Engineer: The target is Enhancer of translation termination 1 (ETT1) from Yarrowia lipolytica: MAKRPLGLNKANKSKKKKLDSAEKAEKAVAKEISPENDESAEPAPALTLDADEEDDMGQLESLYKNWTSSERDSPRILHGVVHECDSLLQKAKGEGLPARFHEIYAASLLDLAEFADKKKPVKKKKVKSDDVAPETSDMFVDAALERVETGLEQYPEDAGLLFVKSRALKQDIDEKMSAVSKEERKETAKKMISQLNKILEVFKLAQKHASTVTPAQLDVVEELIELSGALESVVKQSDISETTLVACEKFYNEILASEKDENTVKKAHRGVGTCKMIVADSLLDLLDDDDEDNDDTVELAKKNLKAAIEHFQKSETDEDGEFMVTLAETMIQYGNLFETESDDQKKWYGEAVKRLRQAQRLGVGKYDEMILELEDD

The starting minibinder is: SKERIRELFKKLLKLLERIEQLAEKIEELAKEGDPETVRELALKIQELEYRLMLLAFKILRLKRHGSPEEVEELEQEIERLEDEIQKLEEELEQLSKE

Modelled complex:
Amino acid sequence: MAKRPLGLNKANKSKKKKLDSAEKAEKAVAKEISPENDESAEPAPALTLDADEEDDMGQLESLYKNWTSSERDSPRILHGVVHECDSLLQKAKGEGLPARFHEIYAASLLDLAEFADKKKPVKKKKVKSDDVAPETSDMFVDAALERVETGLEQYPEDAGLLFVKSRALKQDIDEKMSAVSKEERKETAKKMISQLNKILEVFKLAQKHASTVTPAQLDVVEELIELSGALESVVKQSDISETTLVACEKFYNEILASEKDENTVKKAHRGVGTCKMIVADSLLDLLDDDDEDNDDTVELAKKNLKAAIEHFQKSETDEDGEFMVTLAETMIQYGNLFETESDDQKKWYGEAVKRLRQAQRLGVGKYDEMILELEDD
Amino acid sequence: SKERIRELFKKLLKLLERIEQLAEKIEELAKEGDPETVRELALKIQELEYRLMLLAFKILRLKRHGSPEEVEELEQEIERLEDEIQKLEEELEQLSKE
Repeated sequence: MAKRPLGLNKANKSKKKKLDSAEKAEKAVAKEISPENDESAEPAPALTLDADEEDDMGQLESLYKNWTSSERDSPRILHGVVHECDSLLQKAKGEGLPARFHEIYAASLLDLAEFADKKKPVKKKKVKSDDVAPETSDMFVDAALERVETGLEQYPEDAGLLFVKSRALKQDIDEKMSAVSKEERKETAKKMISQLNKILEVFKLAQKHASTVTPAQLDVVEELIELSGALESVVKQSDISETTLVACEKFYNEILASEKDENTVKKAHRGVGTCKMIVADSLLDLLDDDDEDNDDTVELAKKNLKAAIEHFQKSETDEDGEFMVTLAETMIQYGNLFETESDDQKKWYGEAVKRLRQAQRLGVGKYDEMILELEDD
Repeated sequence: SKERIRELFKKLLKLLERIEQLAEKIEELAKEGDPETVRELALKIQELEYRLMLLAFKILRLKRHGSPEEVEELEQEIERLEDEIQKLEEELEQLSKE
């Protein structure tokens, strides 16, 4: 039966030096310096607080934009956003805050969770703060969920809140899985798998009310696919992951049929391609030595890999070197399923080499050894 | 039993070939047909393809741990899908009469 030659697995992982860009983000926060506790006095600042407060949401939007347009590696910006949210809550006394306020607040709490300790940090002397901040990543996610639900009580069809809800629910699964003991992991994973399609339904509801979906918003769907694979590996029941995978692929095809924004369409093509690639991998993992049906299973895997390549090519650009590596990896995997030294294998290895060379020219990875191996007859 | 599973997998592969033929016919219909009708047919074909792929995984797993009851259930599901594909083939043939 066909053997799967190894391809570009580990060699495609380029190690980028992680510069200490956190210190550069501190400079961005310094533009918003508020030396006092009373941030309502000056913000981004003093101008708005000194004259009048009618544009409080404008100040909040500006602070949040500083985060979203930055490298997103300094939590000091997020702390500024959350402090402004707390100030606006105090001023409003719980009345009349718009859906966008709740969205920014919840999204900022979610983003802070990535900087928080998984263990309970030692903050036992924090007695003076009336804004008792979450201390661990799971507490930030819980706070974000509470904020989203508060917003949805007033704005049940708000697309922004529903998008944040889908993000928060997905992150909540990650937090629950990281918090359980080894004895509880399998049972907890079973419970979380049953919720994956419900999260997708929240995302679909958000998309219905938004009329469009951005590429960044689609990240949640990609994360659901990754999470389903991770949960499956804990539970060791692969049919559960395949059900989520099918639902996500179907959703991406619905996006392709209805959305017109070029970048969203490209992201959906990448989504379909990723799903088909995972299907092919799963089929190949089920091959049984000396089984007469292996050739048929390999042919089915080849059809899925070919379709994945076609979708990836529809989303290819000359400027995205990391995606060129992804596409090259898929082409190598497809080529591996042909007879050694066949014309088809050489063709697809050649197509992969073109992308690896271009990725190197863009500064993404070093593939000289792999290229020599792929070109070696 | 393993002979039944093998025949079931080959039948599934033949249904997937029929799906590919339907997709090609829909692409031809898209040149002159009503766009909304073509979109609806394309989505129906994608749904059938998804259901067949799920069954492919179930069939391949039965080679390892299958029971006679599970094989019978999959045979019944494949027969249902074949009927749905045949209905779609008949619908497409009626539309192509122009």

Analyst: All the structures and binding outcomes here are computed predictions, not measurements.

Engineer: Where does the binder's Phe9→Met variant land relative to the starting design?

Analyst: On par, by prediction. On the binder's first helix, Phe9 rests against target Asp296 and Thr297. Methionine keeps only Asp296, while binder Leu60 picks up Thr297, so the ring appears dispensable. The start remains the working design.

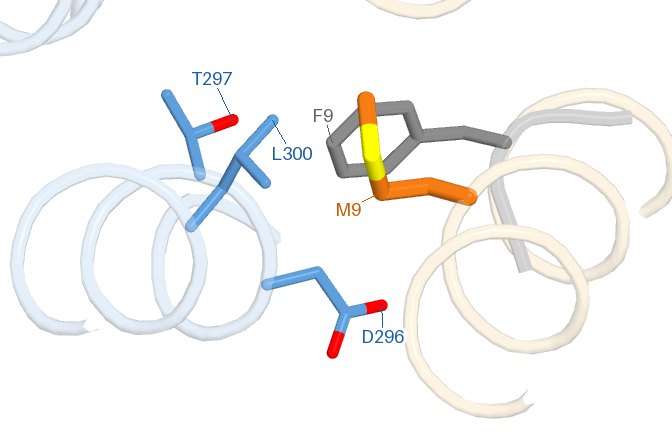
Phe9→Met beside target Asp296, Thr297 and Leu300, with the old side chain gray, the new one orange and target residues blue. Dashes in these pictures mark polar contacts in a single prediction; the discussion ignores those that don't recur across predictions.

Engineer: Were the binder to carry Phe9→Met/Ala42→Glu, how would it fare?

Analyst: Likely slightly worse than the working design. Met9 again holds Asp296 and lets go of Thr297 on the target. Since that mutation alone is neutral, the small cost may come from Glu42, on the binder's second helix. Neither alanine nor glutamate there keeps contact with the target, so the contacts offer no reason.

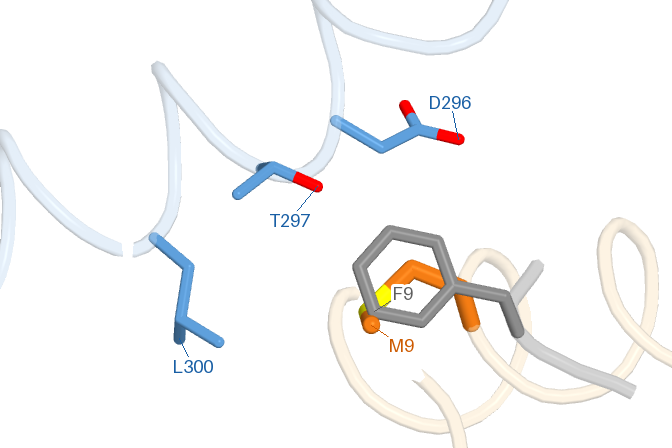
Phe9→Met with target Asp296, Thr297 and Leu300.

Engineer: Any binding penalty from Phe9→Met/Ala23→Glu/Glu24→Arg?

Analyst: None predicted, and no bonus either. Met9 behaves as before, and first-helix positions 23 and 24 make no lasting target contact in either form. Binder Arg39 and Leu43 reach target Ala257, but Arg39 also nears the like-charged target Lys260, and binder Arg61 loses its hydrogen bond to target Ser238. These shifts may cancel.

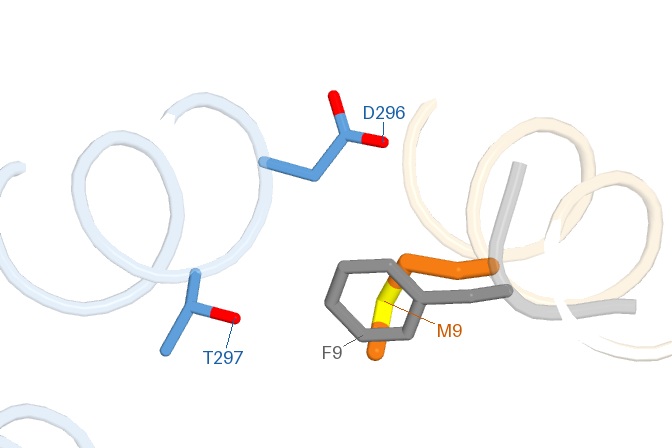
Phe9→Met with target Asp296 and Thr297.

Engineer: Where does Phe9→Met/Glu20→Tyr land?

Analyst: Level with the working design in the predictions. On the first helix, Glu20 only grazes target Lys303, whereas tyrosine lies against it. Met9 keeps target Asp296, and the helix gains other contacts, including a salt bridge from Lys2 to target Asp290. Perhaps offsetting this, binder Arg61 and Lys63 lose their links to target Ser238 and Asp291, respectively.

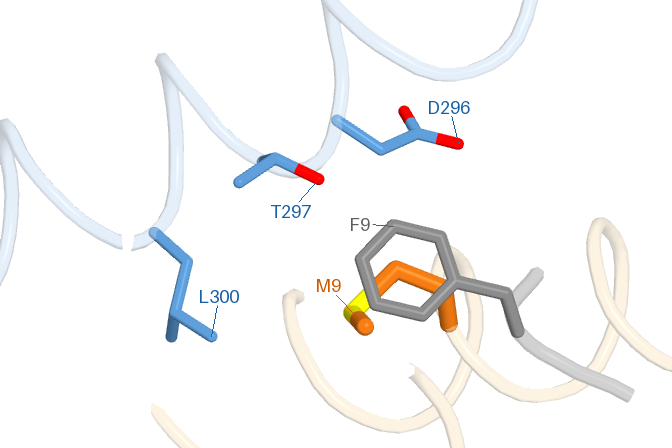
Phe9→Met near target Asp296, Thr297 and Leu300.

Engineer: How would the binder fare with Phe9→Met/Leu54→Met?

Analyst: Likely about the same, so the working design is still the start. Met9 now touches target Asp296 and Leu300, while binder Met53 leaves Leu300. On the second helix, Leu54 sits against target Glu242 and Val246, and methionine retains only the valine. Binder Arg61 adds a salt bridge to target Asp239. Contacts seem to be redistributed without net gain.

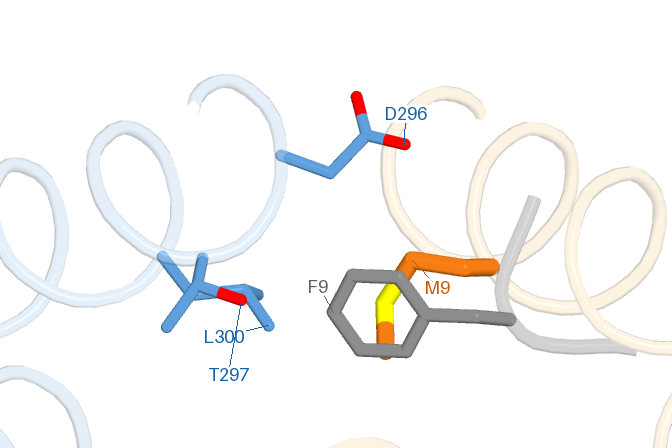
Phe9→Met alongside target Asp296, Thr297 and Leu300.

Engineer: Does Phe9→Met/Ala42→Met carry a binding penalty?

Analyst: No, it brings a predicted bonus and becomes the working design. Met9 rests on target Asp296, binder Leu13 gains target Glu299 and Lys303, and binder Leu60 gains target Thr297. Phe9→Met alone is neutral, which points to Met42, at least in this pairing. Yet like the alanine it replaces, it has no stable target contact, so any effect is presumably indirect.

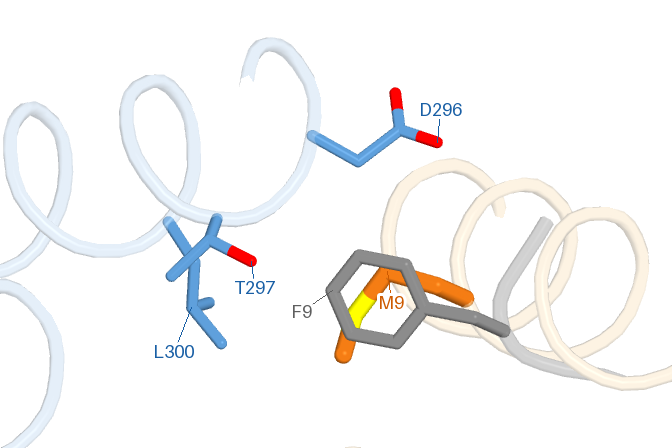
Phe9→Met and target residues Asp296, Thr297 and Leu300.

Engineer: Where does Met42→Ala/Tyr50→Trp land relative to that design?

Analyst: On par, as modelled. Tyr50, midway along the binder's second helix, lies against target Val246, Glu249 and Lys250 and hydrogen-bonds to Asn253. Tryptophan keeps Val246 and Glu249 and moves the hydrogen bond to Glu249, so a larger ring seems tolerated. Binder position 42 stays out of contact, and Met9 gains target Leu300.

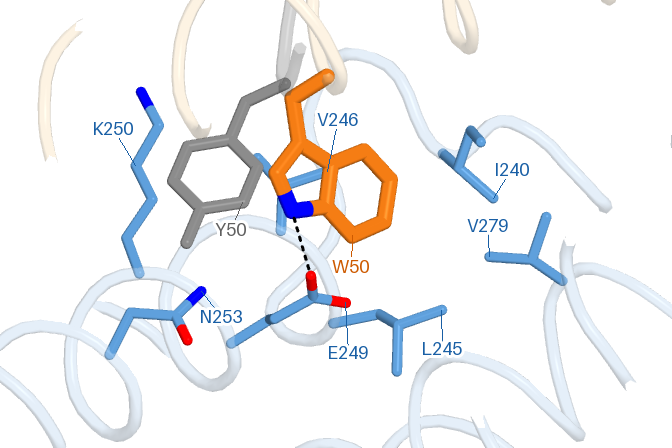
Tyr50→Trp among target residues including Val246, Glu249, Lys250 and Asn253.

Engineer: Were the binder to carry Met42→Ala/Met53→Val, how would it do?

Analyst: Likely as well as the working design. On the second helix, Met53 touches target Leu300, while the shorter, branched valine touches target Val279 instead. Trading one hydrophobic partner for another plausibly costs little. Binder Ala42 still has no steady partner on the target.

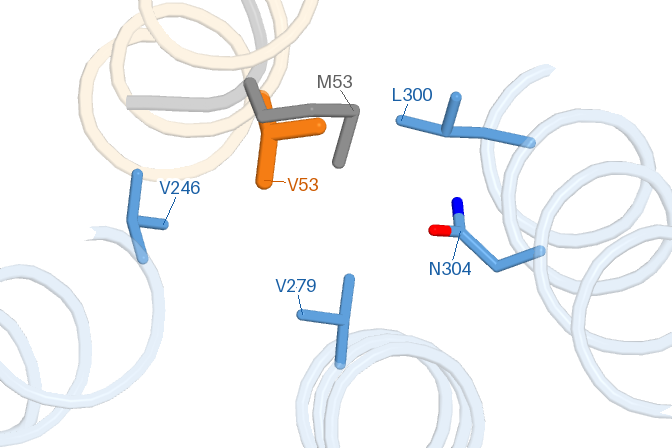
Met53→Val with target Val246, Val279, Leu300 and Asn304.

Engineer: Any penalty from Met42→Ala/Leu60→Ile?

Analyst: Neither a penalty nor a bonus is predicted. Late in the second helix, isoleucine meets target Leu286 and Thr297 just as leucine does, fitting their similar size and greasiness. Ala42 remains off the interface. Among other shifts, binder Met9 gains target Leu300, while binder Leu13 loses target Glu299 and Lys303, and binder Glu47 loses its salt bridge to target Lys250.

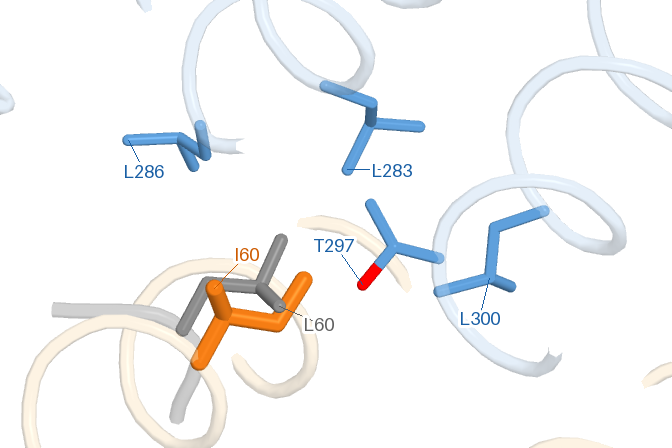
Leu60→Ile with target Leu283, Leu286, Thr297 and Leu300.

Engineer: Where does Met42→Ala/Tyr50→Ile come out?

Analyst: About even in the predictions, so the working design keeps Met42 and Tyr50. Isoleucine covers target Val246, Glu249 and Lys250 as tyrosine does, without the hydrogen bond to Asn253. That suggests nonpolar coverage matters more here than the hydroxyl. However, binder position 42 changes too, and although it is out of contact, opposing effects could be hidden.

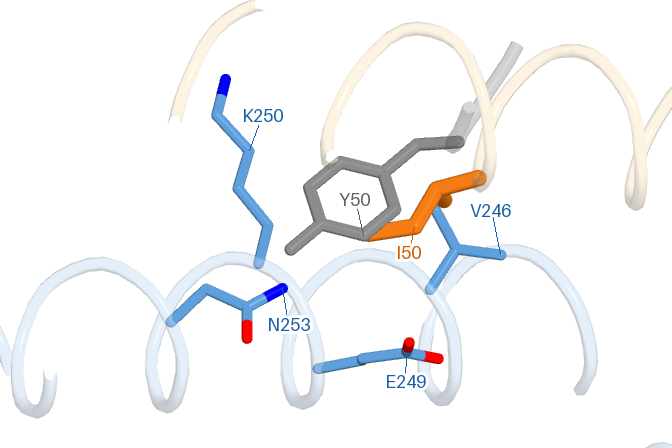
Tyr50→Ile with target Val246, Glu249, Lys250 and Asn253.

Engineer: How would a binder with Met42→Ala/Glu49→Met fare?

Analyst: Likely better, and both mutations enter the working design. On the second helix, Glu49 forms a salt bridge with target Lys276. Methionine gives that up and, like Ala42, holds no steady target contact, while binder Leu16 gains target Lys303. Restoring Ala42 alone would recreate the neutral variant of the first round, so Met49 is the probable source. It may help the helices settle against the target, but its contacts don't explain the gain.

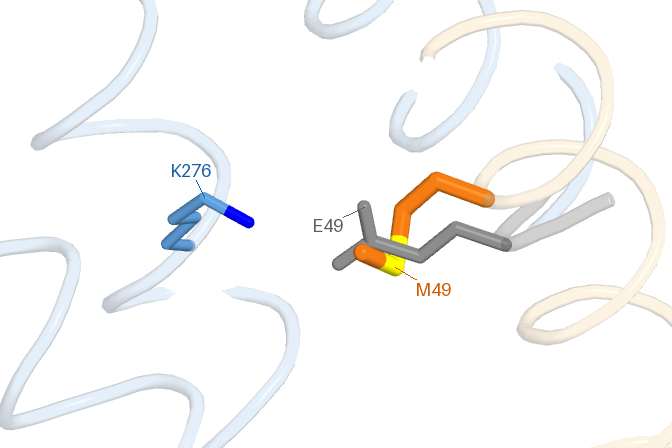
Glu49→Met with target Lys276.

Engineer: Is there a binding cost to Leu13→Ile/Met49→Glu?

Analyst: Yes, a large predicted one, and neither mutation is kept. On the first helix, Leu13 touches target Asp296 and Glu299, whereas isoleucine touches Asp296 and Leu300. Glu49 regains its salt bridge to target Lys276, but binder Leu16, Tyr50 and Met53 lose target Lys303, Ala247 and Val246, respectively. Losing Met49 probably contributes, and isoleucine's branching near the backbone may suit the helix less, but this round can't separate them.

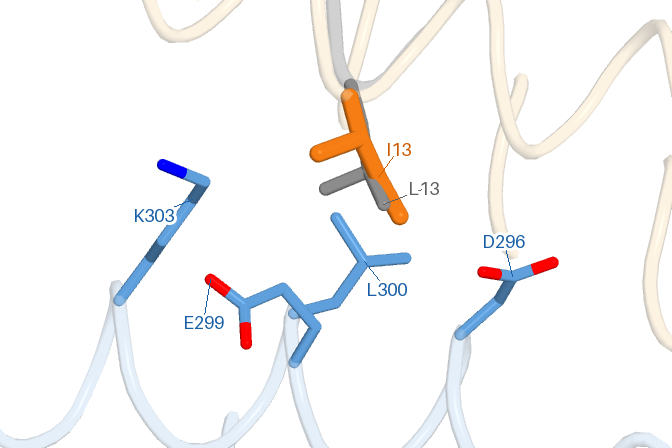
Leu13→Ile with target Asp296, Glu299, Leu300 and Lys303.

Engineer: Where does Met49→Gln land on its own?

Analyst: Far below the working design, by prediction, so Met49 stays. Neither side chain has a lasting target contact. Binder Leu16 again loses target Lys303, and new salt bridges from binder Arg6 and Arg61 to target Asp293 and Asp239 don't compensate. Since uncharged glutamine trails methionine as glutamate does, I infer that this position benefits from hydrophobic character, and that removing the charge is not enough.

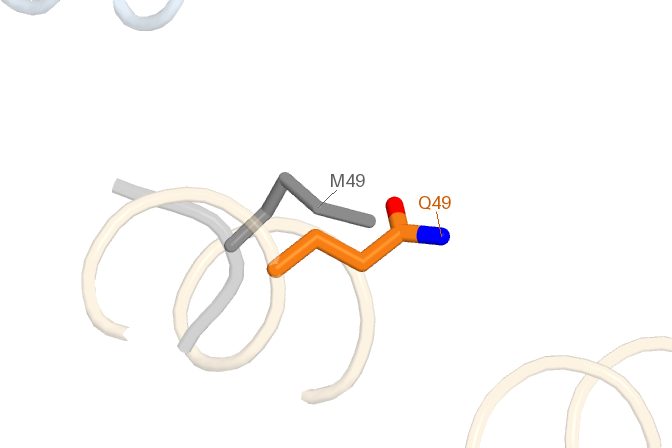
Met49→Gln, with no target residue near enough to be drawn.

Engineer: Were the binder to carry Gln46→His/Glu82→Leu, how would it compare?

Analyst: Likely slightly better, and the pair joins the working design. On the second helix, Gln46 both touches and hydrogen-bonds to target Asn253. Histidine keeps the touch without the bond. Position 82, on the binder's third helix, stays off the target as either residue. The contacts don't account for the small gain, and neither mutation can be credited alone.

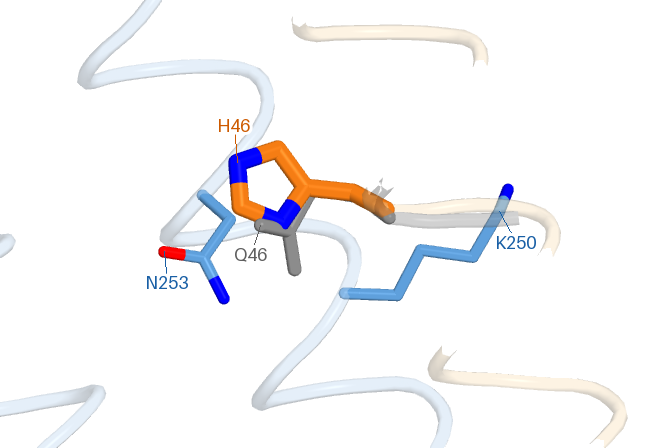
Gln46→His with target Lys250 and Asn253.

Engineer: Any binding penalty from Leu13→Tyr?

Analyst: Yes, a penalty is predicted, so leucine stays. In the working design, Leu13 nestles among target Asp296, Glu299 and Leu300. Tyrosine loses Glu299 but hydrogen-bonds to the backbone of target Asp296 and Thr297. Meanwhile, binder Met9 and Leu60 lose their hold on those same residues, and binder Arg61 loses its bond to the backbone of target Ser238. The bulky ring may crowd out its neighbours.

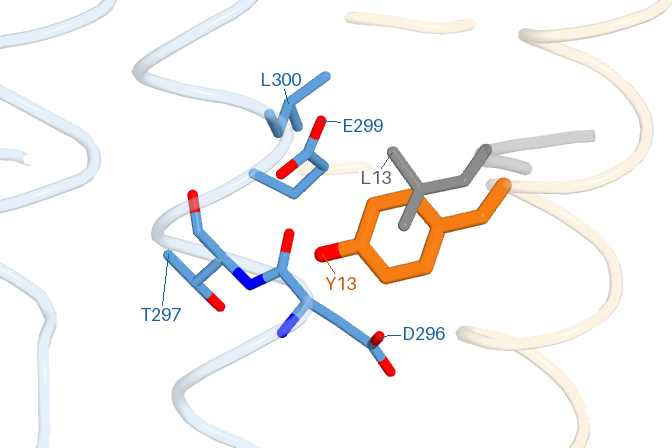
Leu13→Tyr with target Asp296, Thr297, Glu299 and Leu300.

Engineer: Which design is best overall?

Analyst: The one carrying Phe9→Met/Gln46→His/Glu49→Met/Glu82→Leu. It is predicted to bind far better than the start, with a confidently modelled interface. Its sequence is: SKERIRELMKKLLKLLERIEQLAEKIEELAKEGDPETVRELALKIHELMYRLMLLAFKILRLKRHGSPEEVEELEQEIERLLDEIQKLEEELEQLSKE

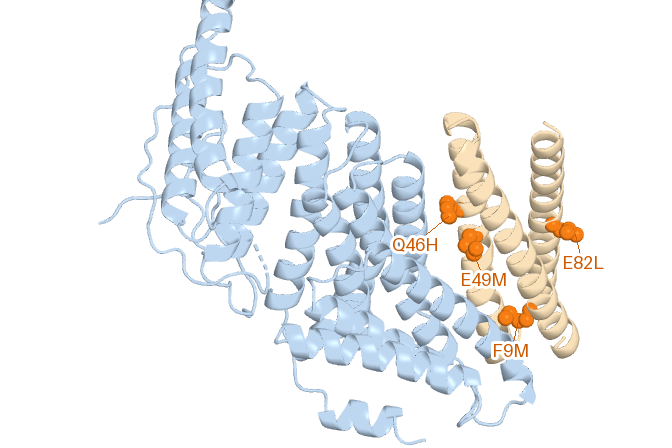
The final complex, with the target pale blue, the binder pale orange and side chains that differ from the start as orange spheres.

Engineer: What does this target want from a binder?

Analyst: The predictions favor a hydrophobic stripe on the binder's second helix. Tyr50, Met53 and Leu54 gather around target Val246, Phe57 lies against a target patch including Val279, Leu283 and Leu286, and Leu60 meets target Leu286 and Thr297. Other nonpolar residues appear tolerated at 50, 53, 54 and 60, though always alongside another mutation, and Phe57 is untested. On the first helix, position 9 takes methionine or phenylalanine, leucine is favored at 13, and Leu16 reaches target Lys303.

Complementary charges border this stripe: binder Arg6, Glu20, Glu47 and Arg61 pair with target Asp293, Lys303, Lys250 and Glu242, respectively. The predictions also favor methionine at binder position 49 despite its lack of steady contact and, slightly, His46 together with Leu82. They argue against glutamate or glutamine at 49, tyrosine at 13 and, mildly, glutamate at 42, and they caution against adding a hydrogen bond or salt bridge at the expense of existing packing.